Target, Mitotic-spindle organizing protein 1 from Tremellales: MAPTGDEARLQSARETIDALYDLSQLLQTGLDKQTLSICTGMIEAGTNPETLAEVIKELRSQNEASKRRT

Starting binder, a 122-residue nanobody: QWQLVESGGGLVQAGGSLRLSCTASGFTSDPFLMGWYRQTAGNEREWVAFIYSSGKLDYADSVKGRFTISRDNAKNTVYLQMNSLKPEDTAVYYCATLSKDPDDPDVYRLYWGQGTPVTVSS

Folding the sequences together gives this model.
């Protein structure tokens, strides 16, 4: 069973990402929730911006590959 | 319940080698990437290497040519082969995965283990 502290931390993180996504839409950044969650988590972990950009580029590349037309 | 279990750390002389291992279990989706971070006594955690689900590899400049990341998909295990080790490589090494939050598939989270200490003596 997960401790209540862990659940509260995860819920707070989800609420933060939701707020950032709302802000992203207001500022018309084009950043979706998935990308913002990666950005926030990896910046907190100590990932430099150039590497973070490569992670997002790879995510986008894989997403485009999965959209292949028949 | 997810787990990340690191092993292979220890004490080694400068110029030596170590191989770190990390086995992931209990994740609900395949990780988008797995890799390694390290944290020195200066309290900054820094990125070391990634291996993406596509097989793409990426390394920090400070370790390029000396460290090699690889993965055994059948065992859900990632390895970091560390050669030509230097005293500045001394750190706690953390295995990490970037995987979807099981309660919100639109959210990715970075998960990491407890760390394995590596000491490189001169």
């Amino acid at each position: 069973m997960a401790p209540t502290g862990d659940e509260a931390r995860l819920q707070s993180a989800r609420e933060t990402i939701d707020a950032l996504y709302d802000l992203s839409q207001l500022l018309q950044t084009g950043l979706d929730k998935q990308t913002l969650s990666i950005c926030t988590g990896m910046i907190e972990a100590g990932t430099n911006p150039e590497t973070l950009a490569e992670v997002i580029k790879e995510l986008r590349s894989q997403n485009e590959a999965s959209k292949r037309r028949t | 319940q997810w787990q990340l279990v690191e092993s292979g750390g220890g004490l080694v002389q400068a110029g030596g080698s170590l191989r770190l291992s990390c086995t992931a279990s209990g994740f609900t989706s395949d990780p988008f990437l797995m890799g390694w971070y390290r944290q020195t006594a200066g309290n900054e955690r820094e990125w070391v290497a990634f291996i993406y689900s596509s097989g793409k590899l990426d390394y920090a400049d400070s370790v390029k040519g000396r460290f090699t990341i690889s993965r055994d998909n059948a065992k859900n295990t990632v390895y970091l082969q560390m050669n030509s080790l230097k005293p500045e490589d001394t750190a706690v090494y953390y295995c990490a995965t970037l995987s979807k939050d099981p309660d919100d598939p639109d959210v990715y989270r970075l998960y990491w283990g407890q760390g394995t200490p590596v000491t490189v003596s001169s």

The site was mostly helical. The binder's CDR3 lay across target residues from R9 to I38, including basic R14 and K33. CDR1, CDR2 and the framework covered target M42 to Q62, where nonpolar V55 sat near acidic E54 and E58. Numbering is sequential along each chain and follows no antibody scheme, and all replacements were in the binder.

Structures and outcomes alike came from computed predictions, and none was measured.

## Variant 1

F32Y changed a CDR1 ring resting on target E58, L59 and Q62, while D101S removed a CDR3 carboxylate paired with target R14. The pair left the nanobody a weaker predicted binder. Y32 added hydrogen bonds to the target backbone at V55 and L59, but S101 held no lasting contact. Losing the salt bridge was a plausible cause.

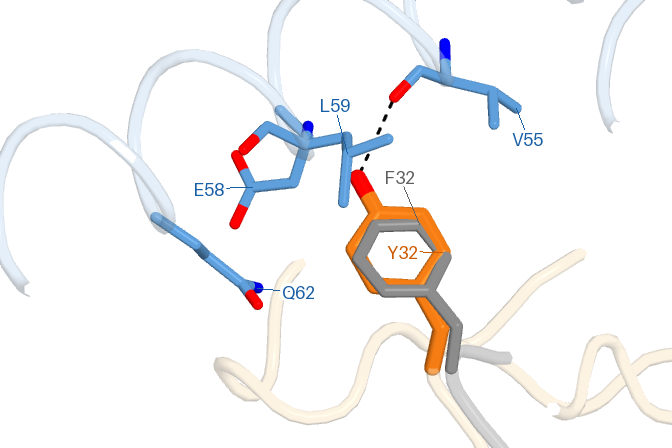
F32Y beside target V55, E58, L59 and Q62, with the old side chain gray, the new one orange and target residues blue. In every panel, a dashed line is a polar contact in that particular model; some don't hold up in repeat predictions, and the text doesn't count them.

## Variant 2

S54T altered a CDR2 hydrogen bond partner of target E58, and D103H replaced another CDR3 acid bridging to target R14. Predicted binding afterward was about the same, and neither was kept. T54 retained its bond and reached target Q62, while H103 lay against R14 without a salt bridge. That bridge may have been dispensable, or its loss offset.

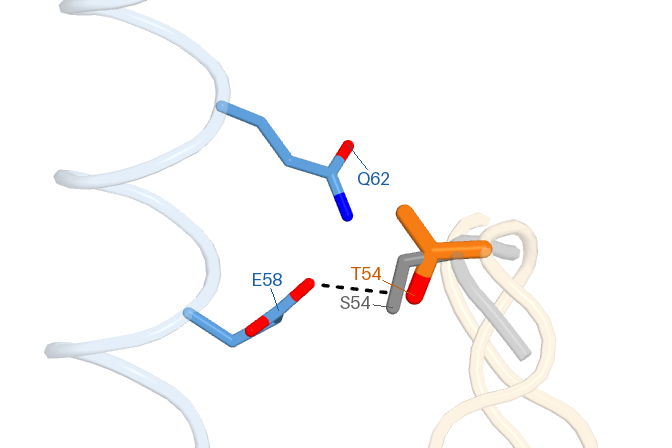
S54T with target E58 and Q62.

## Variant 3

Y52G and Y108S removed two rings. Y52 in CDR2 had covered target V55 and E58, while Y108 in CDR3 had covered target Q34 and I38 and made a backbone hydrogen bond to S37. The bottom line was far poorer predicted binding. The binder could not be placed reliably, perhaps because so much aromatic surface was gone.

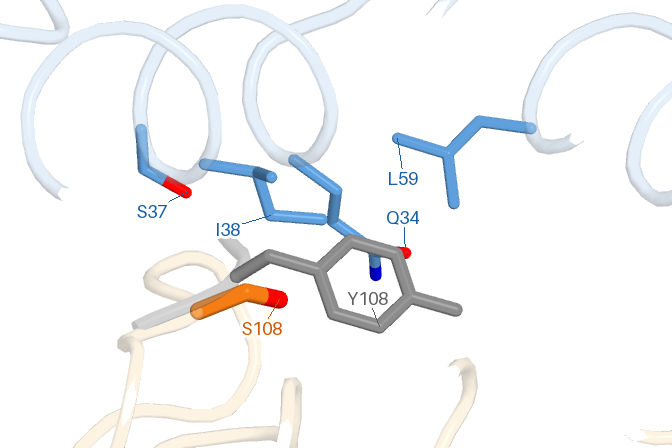
Y108S with target Q34, S37, I38 and L59.

## Variant 4

F32Y, beside target E58, L59 and Q62, was paired with L98F, at a CDR3 contact with target I38. The computed effect was unfavorable for binding. Y32 again bonded to the target backbone and F98 extended to target G41 and M42, but binder Y37 lost its packing against target T47. The extra bulk may have disturbed the neighboring fit.

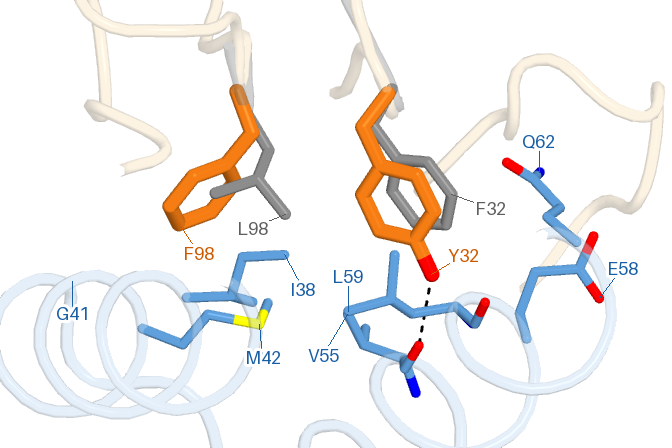
F32Y and L98F among target I38, G41, M42, V55, E58, L59 and Q62.

## Variant 5

F32Y, at the same patch, came with R109I, which removed a CDR3 arginine touching target L10 near the like-charged R9. This left a roughly equal binder in the prediction, and the start remained the working design. Y32 touched only target L59 and Q62, and I109 grazed target L10 and R14. Relief of repulsion may have balanced thinner packing.

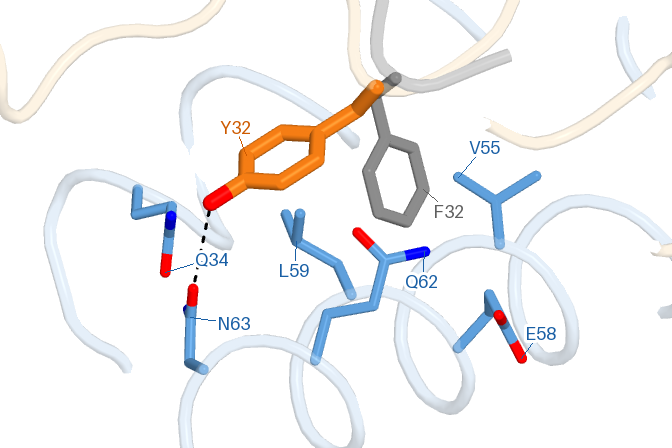
F32Y with target Q34, V55, E58, L59, Q62 and N63.

## Variant 6

M34Q changed a CDR1 residue with no stable target contact, and V107I enlarged a CDR3 side chain lying on target I17, K33 and S37. Modelled binding was stronger, and both entered the working design. Binder Q34 still made no lasting contact, whereas I107 kept its neighbors and reached target R14. The added carbon probably filled space, although an indirect contribution from M34Q remained possible.

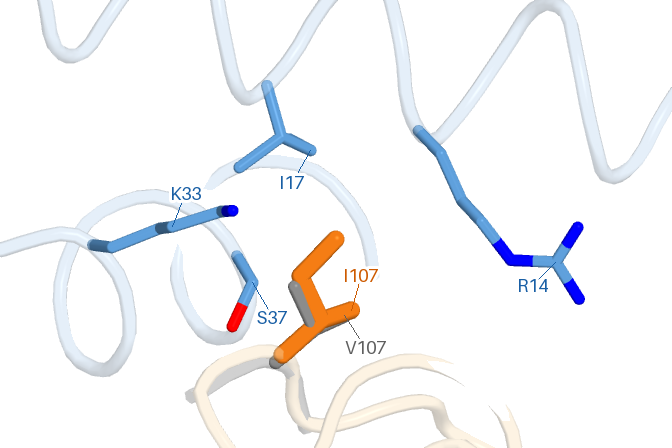
V107I against target R14, I17, K33 and S37.

## Variant 7

D58N in CDR2 and K100R in CDR3 changed residues that only brushed target E54 and Q34, respectively. The result was improved predicted binding, and both were carried forward. Both contacts stayed marginal, while binder F50 gained packing on target T47. Removing a negative charge near E54 may have helped, but the contacts explained little.

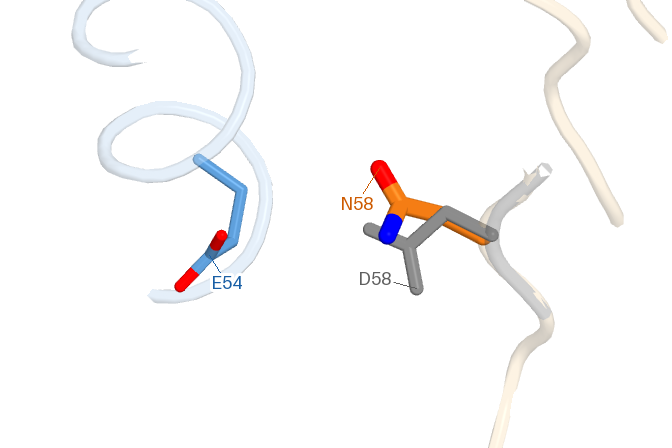
D58N near target E54.

## Variant 8

S54V removed the hydroxyl bonded to target E58, and Y108R replaced the ring on target Q34 and I38. The predicted effect was strongly unfavorable. R108 kept those contacts and added a hydrogen bond to target Q34. V54 touched target Q62, but the CDR2 hydrogen bonds from positions 53 and 54 both disappeared. Their loss, or arginine's poorer match to nonpolar I38, could have been responsible.

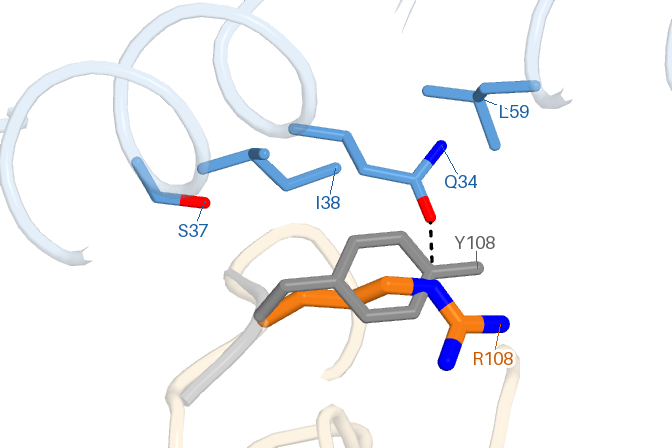
Y108R with target Q34, S37, I38 and L59.

## Variant 9

R100P replaced a residue skimming target Q34, and R109Y replaced the arginine on target L10, now near the positive R14. Together they left a weaker modelled binder. Y109 lay on target L10 and A13 and bonded to the backbone of L10 and R14, while P100 had no steady partner. Proline may have constrained CDR3 enough to outweigh these gains.

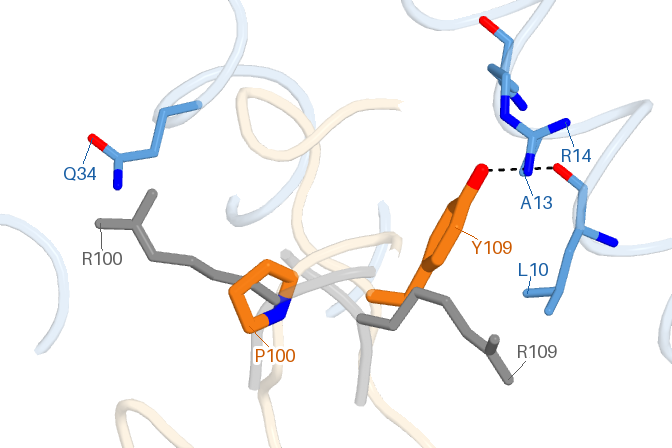
R109Y and R100P with target L10, A13, R14 and Q34.

## Variant 10

F32L and L33M changed CDR1 neighbors, the first on target E58, L59 and Q62, the second on V55. Computed binding was essentially unchanged, and neither was adopted. L32 kept E58 and L59, M33 just reached target M42, and binder W47 gained a hydrogen bond to target N48. This patch seemed to tolerate other nonpolar shapes.

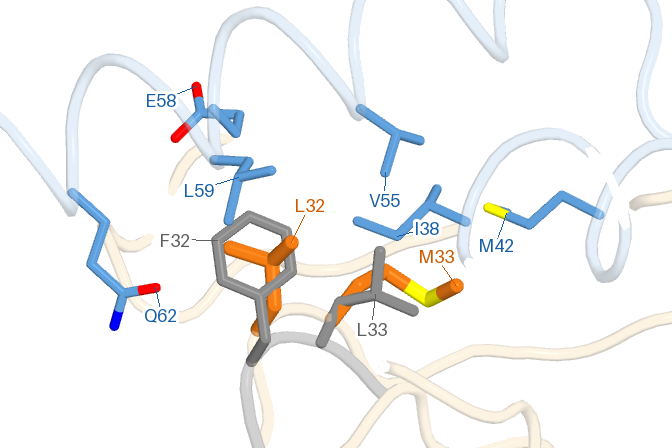
F32L and L33M with target I38, M42, V55, E58, L59 and Q62.

## Variant 11

Y52L replaced the ring over target V55 and E58, and N58L a residue in faint contact with target E54. The bottom line was poorer predicted binding. L58 settled against E54, but L52 held only E58, and binder F50 also lost V55. Reduced CDR2 cover of that valine probably mattered, even though binder F32 now reached it.

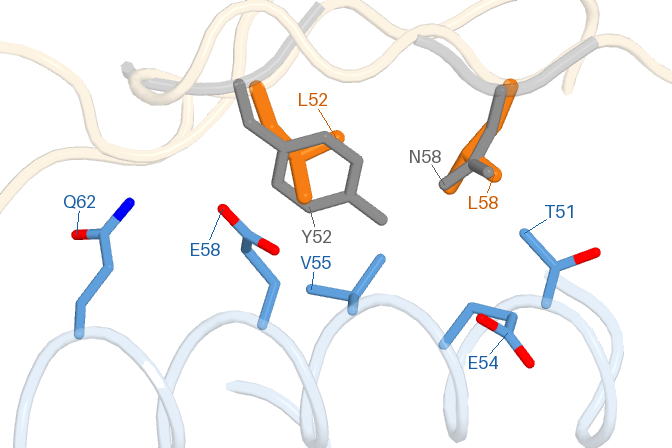
Y52L and N58L with target T51, E54, V55, E58 and Q62.

## Variant 12

D30N neutralized a CDR1 residue without a steady target partner, and R109H replaced the arginine on target L10 near R14. The modelled effect was favorable, and both joined the working design. N30 stayed out of contact, while H109 kept L10 without the charge conflict. Binder W2, D101 and Y111 gained packing on target D6, R14 and L10, respectively, though I107 lost target S37. A smaller, mostly neutral histidine plausibly let CDR3 settle closer, but its effect was not isolated.

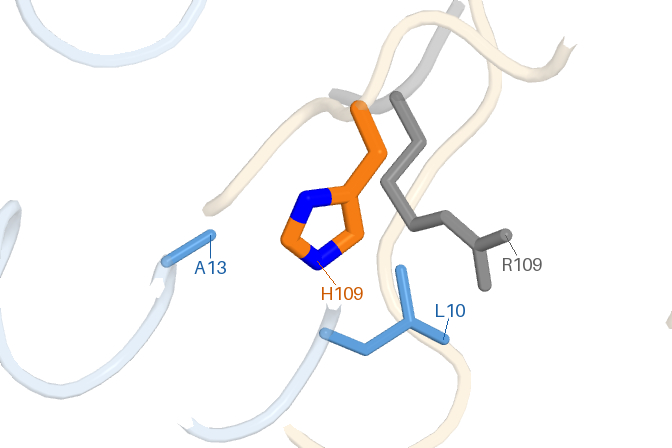
R109H beside target L10 and A13.

## Variant 13

Y52F removed the hydroxyl from the ring on target V55 and E58, and Y108R again replaced the ring on target Q34 and I38. They left a much weaker predicted binder. F52 kept its contacts, but the pose shifted: R108 paired with target E44, and binder D101 lost target R14. Y108R, having featured in two large losses, was the likelier cause.

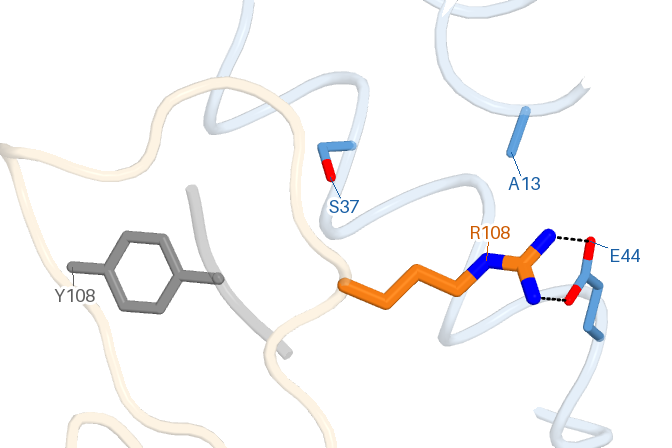
Y108R with target A13, S37 and E44, the old binder laid onto the new pose.

## Variant 14

Y52H changed the ring on target V55 and E58, and I107L moved the branch point of the side chain on target R14, I17 and K33. Predicted binding afterward was far weaker. Both new residues kept those partners, although binder D101 lost its packing on R14. The contacts did not explain so large a drop.

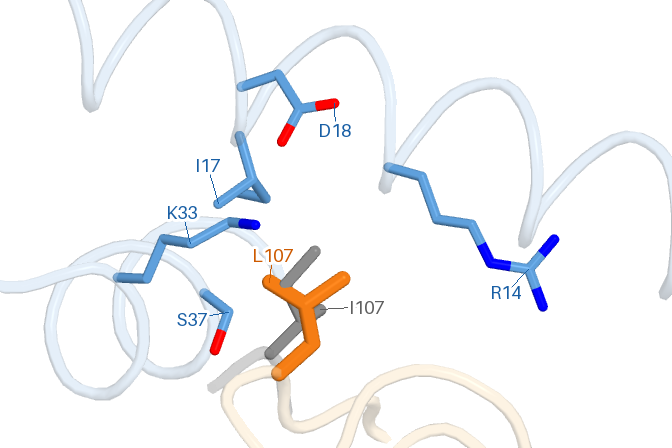
I107L with target R14, I17, D18, K33 and S37.

## Variant 15

Y108H and Y111E replaced CDR3 tyrosines, one on target Q34 and I38, the other on target L10. The result was poorer computed binding. H108 preserved its contacts, E111 traded L10 for a salt bridge with target R9, and binder W2 lost target D6. The new charge pair apparently did not repay the reduced aromatic surface.

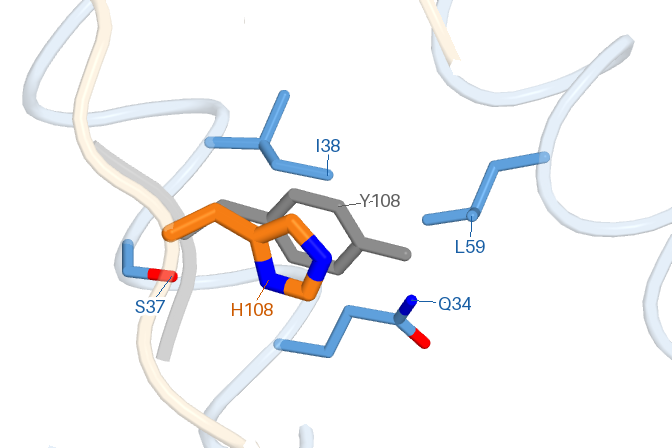
Y108H with target Q34, S37, I38 and L59.

## Variant 16

F32L removed the ring on target E58, L59 and Q62, and H109R restored arginine at the contact with target L10. The predicted effect was unfavorable. L32 held only L59, R109 again approached target R14, and the packing gained in variant 12 vanished. Since F32L had been tolerated alongside L33M, the returning charge was the stronger suspect.

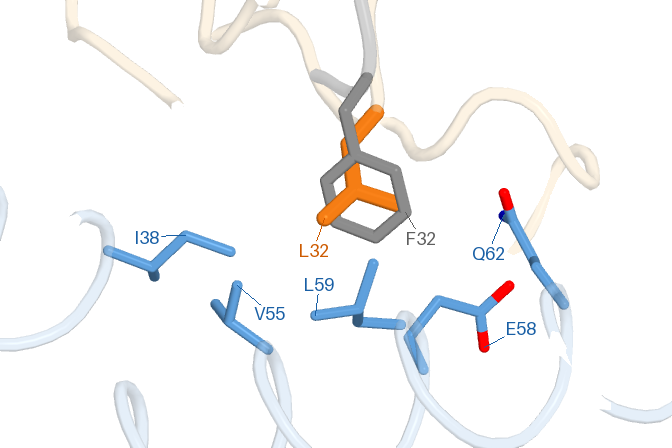
F32L with target I38, V55, E58, L59 and Q62.

## The resulting design and the target's preferences

The best design was variant 12, which carried D30N, M34Q, D58N, K100R, V107I and R109H. It had a confidently modelled interface and was predicted to bind far better than the start.

Its sequence: QWQLVESGGGLVQAGGSLRLSCTASGFTSNPFLQGWYRQTAGNEREWVAFIYSSGKLNYADSVKGRFTISRDNAKNTVYLQMNSLKPEDTAVYYCATLSRDPDDPDIYHLYWGQGTPVTVSS

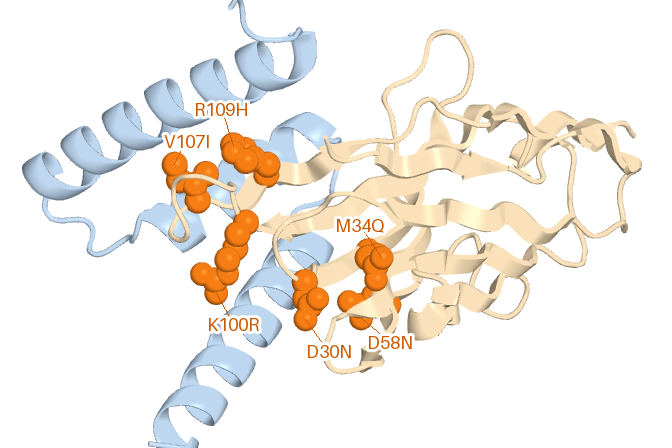
The final complex, with the target pale blue, the binder pale orange and side chains that differ from the start as orange spheres.

Because replacements came in pairs, preferences at single positions remained inferences. The predictions favored tyrosines at binder positions 52 and 108, over target V55 and I38, and every variant that replaced either fared worse. In CDR3 they also favored isoleucine at 107 against target I17, histidine at 109 and tyrosine at 111 against target L10, and an acid at 101 facing target R14. Binder D103 and D104 supplied further salt bridges to target R14 and K33.

Across the rest of the site, the favored design kept small hydrogen-bonding side chains at 53 and 54 for target Q62 and E58, with K56 and neutral N58 beside target E54. Binder Y37, W47, F50 and W112 provided aromatic cover from target M42 to V55 but were never varied. Positions 32 and 33 tolerated some nonpolar changes without any predicted gain.

The predictions argued against arginine at 108 or 109 and, less firmly, against a ring at 98, proline at 100 or valine at 54. Extra contacts alone were a poor guide, since several variants gained hydrogen bonds or salt bridges yet lost predicted binding.